Q: The target is a DUF952 domain-containing protein from Gammaproteobacteria.

Target sequence: MRGCVLLSFLLSTASLAGTTLYHIVSEQELATLTKDNVYTPLNFAKEGYIHFSKLSLIHYYANELYKGESAKKLFLLKVTFSDDDINLKWIGDNPDYYIGLDLSMVEQKTQFIKDQNNQWILPEQGL

Starting minibinder: MSERERRLRIAREADAADGNAPLSDEAIELIFEIALKRGKKLGASPNAQQRLFAEAKAALRDMSLEELREELERA

Co-folded model of the target and the binder:
């Protein structure tokens, strides 16, 4: 009997699963605040963090932070962080990332659209 | 149900799956108004304001709606 084939007991329970988190950024912010493919938000030199969020309230955040016509295009950056990432620290429900974001880590960049009520919404996508 | 409402429902369900107690839409709105007032006083950037939302949500989630309204007046 070749019980070694059933060693699958060790792989499906690994804590190597990442945590998927999101950051809202305008086209202008992304273009002006990226150097050598590394993004830092406005005031990063003083604050030292990039705030990330779970998906639950992204529409509230987009519409509270980017009201009006000041943003030409708005994007949602999707990043999955390893549970072992030492640069990710939790503040309540949503964490901060304490170094610049290498944009190669962004697995999906989704453009917000405006609905009939001038509200930022995300297009339909597989969640 | 509109696409907006569907996305909000999915987001609330994801938040609940992370072990957070569910908050009513009115409680969330009050908490976020408090955080917005705090951010105005601090001159918060968009990045900092999002953190203030998260901090307020964590700190105020156990308040009643009346307590939240009083906190908003004090903010």
């Amino acid at each position: 009997m070749r019980g070694c084939v059933l060693l699958s007991f060790l792989l499906s329970t690994a804590s190597l699963a990442g945590t998927t988190l999101y950051h809202i950024v305008s086209e202008q912010e992304l273009a002006t605040l990226t150097k050598d493919n590394v993004y830092t938000p406005l005031n990063f030199a003083k604050e030292g963090y990039i705030h990330f969020s779970k998906l639950s309230l992204i529409h509230y955040y987009a519409n509270e932070l980017y009201k009006g016509e000041s943003a030409k295009k708005l994007f949602l950056l999707k990043v999955t962080f390893s549970d072992d990432d030492i640069n990710l620290k939790w503040i309540g429900d949503n964490p901060d990332y304490y170094i610049g974001l290498d944009l190669s880590m962004v697995e999906q960049k989704t453009q917000f659209i405006k609905d009939q009520n001038n509200q930022w919404i995300l297009p339909e996508q597989g969640l | 149900m509109s696409e907006r409402e569907r996305r909000l429902r999915i987001a609330r369900e994801a938040d609940a799956a992370d072990g957070n107690a569910p908050l009513s839409d009115e409680a969330i709105e009050l908490i976020f108004e408090i955080a917005l007032k705090r951010g105005k006083k601090l001159g918060a950037s968009p990045n900092a304001q999002q953190r203030l939302f998260a901090e307020a949500k964590a700190a105020l989630r156990d308040m009643s709606l009346e307590e939240l309204r009083e906190e908003l007046e004090r903010a």

All structures and effects on binding described here are computed by a model, not measured in a laboratory. What does the binder edit F53->Y do in helix 3?

A: The mutant is less likely to bind, by the model, so the start remains the running best. Binder F53 rests against target Y61 and L65. Tyrosine keeps Y61 but trades L65 for E64, and binder R51 stops packing against target D96. The added hydroxyl may suit this hydrophobic patch poorly.

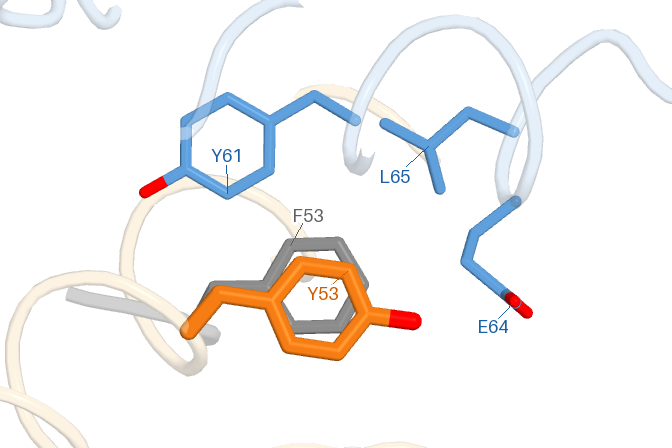
F53->Y beside target Y61, E64 and L65, with the old side chain gray, the new one orange and target residues blue. Only one of the repeated predictions is pictured each time, with dashes for its possible hydrogen bonds; the text goes by what most predictions agree on, which may be fewer bonds.

Q: What about A48->V, in the same helix?

A: Predicted binding becomes less likely, and the edit is dropped. Binder A48 only grazes target E47 and Y49. With valine the model finds no reliable placement, so contacts cannot explain the loss.

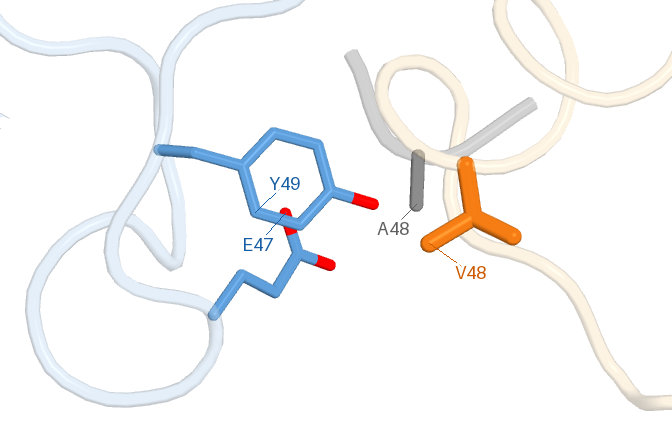
A48->V near target E47 and Y49.

Q: How does R6->Y/D15->N fare in helix 1?

A: It is about as likely to bind, by the model, and neither edit is kept. Binder position 6 swaps a salt bridge with target E124 for packing against Q119, while N15 loses the aspartate's unfavorable proximity to target D93. The binder shifts, and its R7 leaves target H59 to pair with E64. Gains and losses may cancel.

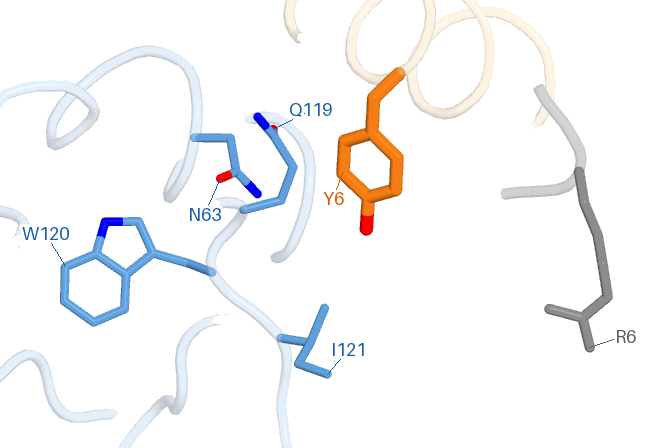
R6->Y with target N63, Q119, W120 and I121, the old binder overlaid on the new pose.

Q: And A54->D, in helix 3?

A: The model rates this mutant more likely to bind, making it the running best. Binder A54 scarcely reached the target, whereas aspartate hydrogen-bonds to target H51, S53 and Y61 and packs against both rings. A short polar side chain seems to satisfy groups that a methyl cannot. Binder E3 also gains packing with target D115 and I121.

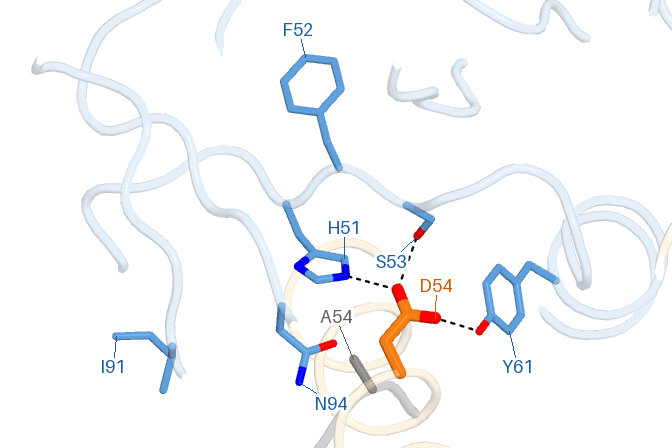
A54->D among target H51, F52, S53, Y61, I91 and N94.

Q: With D54 in place, what does E3->R do in helix 1?

A: It leaves the binder far less likely to bind, by the model, and is discarded. Binder E3 lies against target D115, Q119 and I121. Reversing its charge beside D115 looks attractive, yet the mutant has no dependable pose. The contacts do not say why.

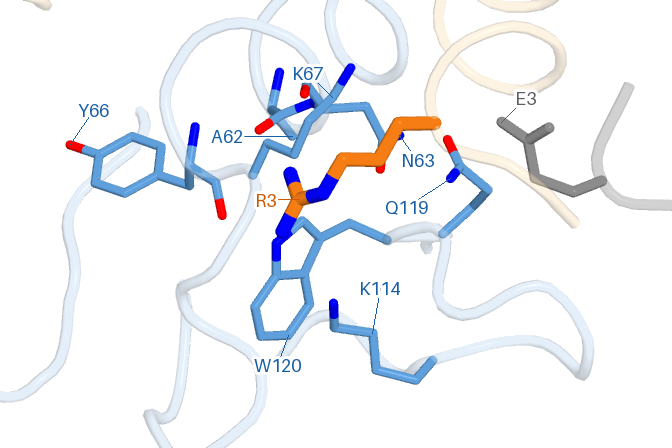
E3->R overlaid on the earlier pose, with target residues including N63, K114, Q119 and W120.

Q: What comes of A16->Y/L36->R, in helices 1 and 2?

A: Binding is more likely in the prediction, and both edits join the running best. Binder L36 only brushed target E64, but arginine forms a salt bridge with it. Binder position 16 has no stable target contact before or after. The new charge pair plausibly outweighs losses such as the bridge from binder D18 to target K54, though neither edit is tested alone.

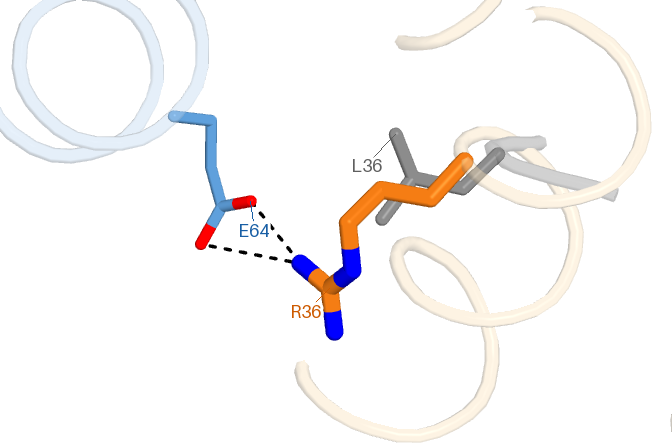
L36->R beside target E64.

Q: What happens with Q49->T/E55->D in helix 3?

A: This pair is far less likely to bind, by the model, so the running best stands. Binder Q49 packed against target L65, and binder E55 lightly touched target N94. The mutant cannot be placed with confidence. Both replacements are shorter and less favorable in a helix, which may matter, but their effects cannot be separated.

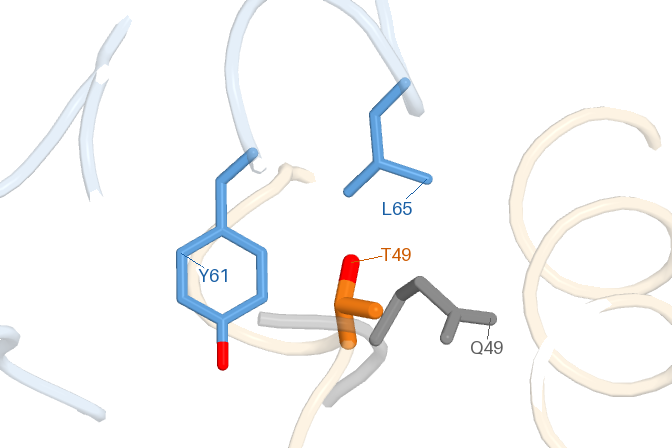
Q49->T near target Y61 and L65.

Q: How about I28->M/A48->L, in helices 2 and 3?

A: The predicted chance of binding falls, and both are left behind. Binder I28 packed against target Y60, while methionine holds no lasting contact. Binder L48, like alanine, merely skims target E47 and Y49. The pair appears to give up useful packing without getting anything from the added bulk.

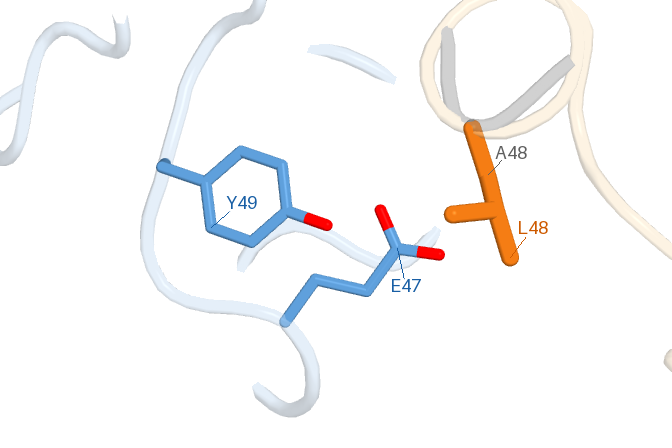
A48->L beside target E47 and Y49.

Q: What does N20->D/D25->E/F32->I do, in the first loop and helix 2?

A: It makes the design far more likely to bind, by the model, and all three edits are carried forward. Binder F32 lay against target L57, Y60 and Y61, while isoleucine meets Y60, Y61 and E64. Binder E25 just reaches target Y60, and binder D20 has no steady partner. Elsewhere, binder R7 gains a salt bridge with target D115 and packing with I121, although binder Q50 loses contacts. The smaller residue at 32 may let the helices settle better, but no edit can take sole credit.

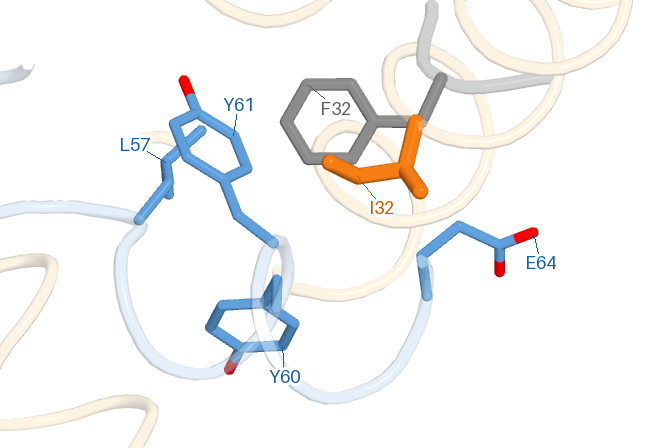
F32->I among target L57, Y60, Y61 and E64.

Q: And S45->W, in the loop before helix 3?

A: By the model, binding becomes far less likely, so serine stays. Binder S45 hydrogen-bonds to target E47, and the tryptophan mutant has no trustworthy pose. Losing the hydroxyl and crowding the loop are both possible causes.

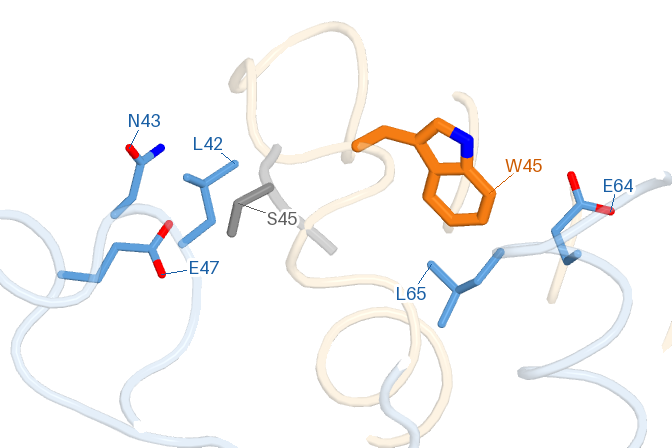
S45->W overlaid on the earlier pose, with target L42, N43, E47, E64 and L65.

Q: How does R6->N/R7->S/E55->W do, across helices 1 and 3?

A: The mutant is predicted to be less likely to bind and is set aside. Both binder arginines packed against target I121, and R7 paired with target D115. Binder N6 now hydrogen-bonds to target E124, and binder S7 to target H59 and the L122 backbone. Binder W55 gains packing with target I91, while binder R4 takes over D115 and I121. These substitutes apparently fall short of the long arginines, though the tryptophan could also contribute to the loss.

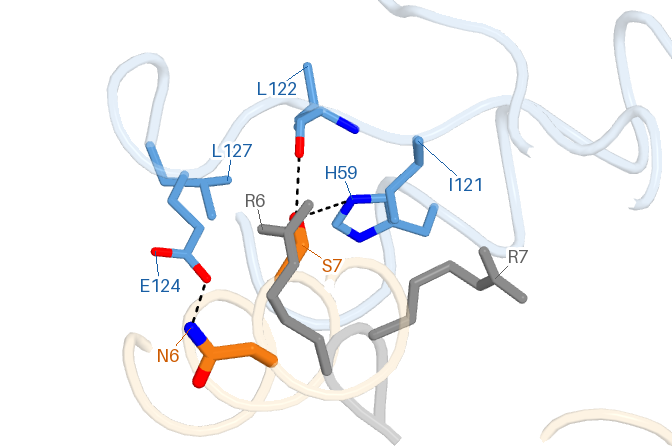
R6->N/R7->S with target H59, I121, L122, E124 and L127, the old binder overlaid on the new pose.

Q: What about E3->Y?

A: Tyrosine makes binding far less likely, by the model, and is not kept. Binder E3 packed against target D115 and I121, and with the ring there is no convincing placement. As with arginine, removing the like charge brings no benefit, for reasons the contacts leave open.

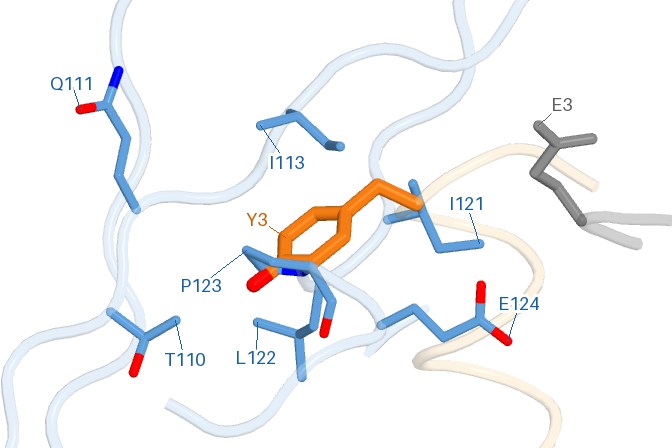
E3->Y overlaid on the earlier pose, with target residues including I113, I121, L122 and E124.

Q: What follows from E25->D/D54->E?

A: The model finds this mutant far less likely to bind, leaving the running best unchanged. Binder D25 gains a hydrogen bond to target Y60. Binder E54, however, keeps only the bond to target Y61, losing those to H51 and S53, and binder E3 loses its packing. An extra methylene probably overshoots the polar cluster, although the edit at 25 may share the blame.

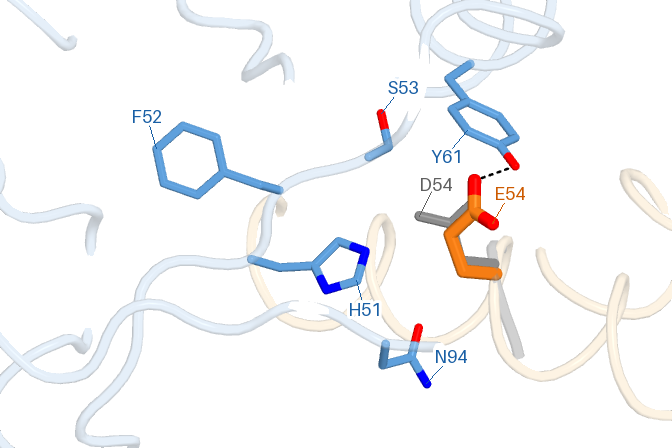
D54->E among target H51, F52, S53, Y61 and N94.

Q: And E3->R/A11->L, both in helix 1?

A: Together they are far less likely to bind, by the model, and both are dropped. Binder R3 holds none of the glutamate's contacts. Binder A11 made a backbone hydrogen bond to target S56, whereas leucine packs against target L55, H59 and L127. Binder R6 and R7 lose contacts too, suggesting a displaced helix. Since E3->R already fared badly alone, leucine's own effect is uncertain.

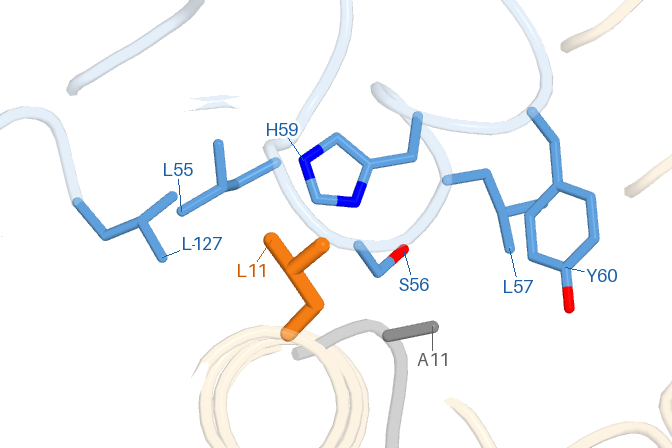
A11->L among target L55, S56, L57, H59, Y60 and L127.

Q: What does A48->N/D54->S do?

A: The predicted likelihood of binding stays about the same, and the running best is retained. Binder S54 preserves the hydrogen bonds to target H51 and S53 but loses Y61. Binder N48 adds a hydrogen bond to target Y49, which may compensate. This suggests that short reach and polarity matter more at 54 than charge.

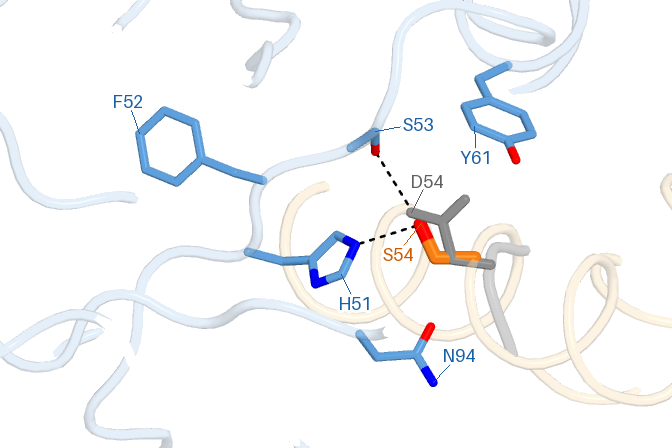
D54->S among target H51, F52, S53, Y61 and N94.

Q: How does D15->N fare by itself?

A: It is less likely to bind, by the model, so aspartate stays. Both versions of binder residue 15 hydrogen-bond to target S56. However, binder A11 loses its backbone bond to that serine, and binder R6 and R7 come off target I121. Helix 1 may sit less well, but the local contact does not explain why.

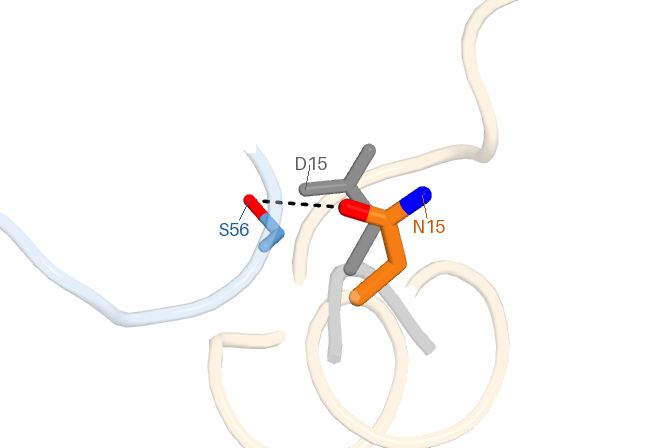
D15->N beside target S56.

Q: What about E3->R/D15->G?

A: The prediction makes this mutant less likely to bind, and it is not adopted. Binder R3 lacks the packing with target D115 and I121, binder G15 loses the bond to target S56, and binder R6 lets go of target I121, L122 and E124. Glycine may also loosen the helix, but either edit could be responsible.

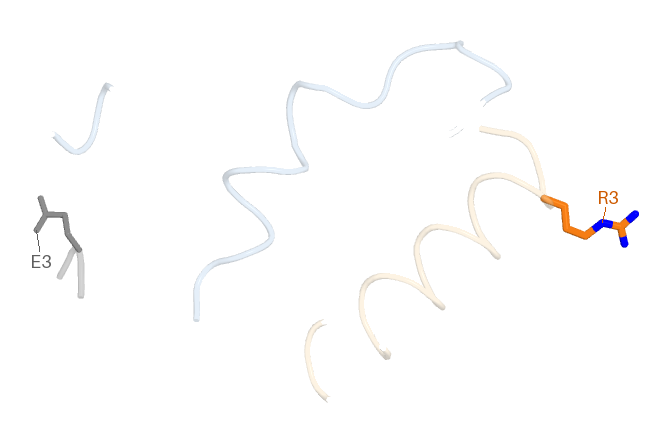
E3->R with the old binder overlaid on the new pose and no target residue close enough to draw.

Q: Which design is best overall, and what does this target want?

A: The best carries A16->Y/N20->D/D25->E/F32->I/L36->R/A54->D. By the model, it is far more likely to bind than the start, with a confidently predicted interface.

Final sequence: MSERERRLRIAREADYADGDAPLSEEAIELIIEIARKRGKKLGASPNAQQRLFDEAKAALRDMSLEELREELERA

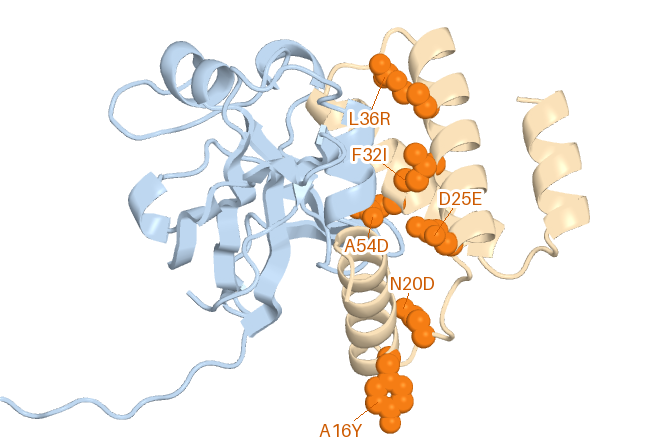
The final complex, with the target pale blue, the binder pale orange and side chains that differ from the start as orange spheres.

In helix 3, the predictions favor a short polar side chain at binder 54, aspartate or perhaps serine, for target H51 and S53, with aspartate also reaching Y61. They prefer binder F53 to tyrosine against target Y61 and L65. Nearby, the best design has binder S45 and N47 bonding to target E47, binder Q49 and Q50 against target L65, and binder R51 paired with target D96.

In helix 2, the favored design uses compact hydrophobic residues, binder I28 and I32, against target Y60 and its neighbors, plus a positive charge at binder 36 for target E64. In helix 1, it keeps binder E3 and the long R6 and R7 around target D115, I121 and E124, with binder A11 and D15 at target S56.

The predictions argue against arginine or tyrosine at binder 3, asparagine alone at 15, tryptophan at 45 and valine at 48. On the weaker evidence of combined edits, they also discourage lengthening binder 54 or shortening 6, 7 and 49.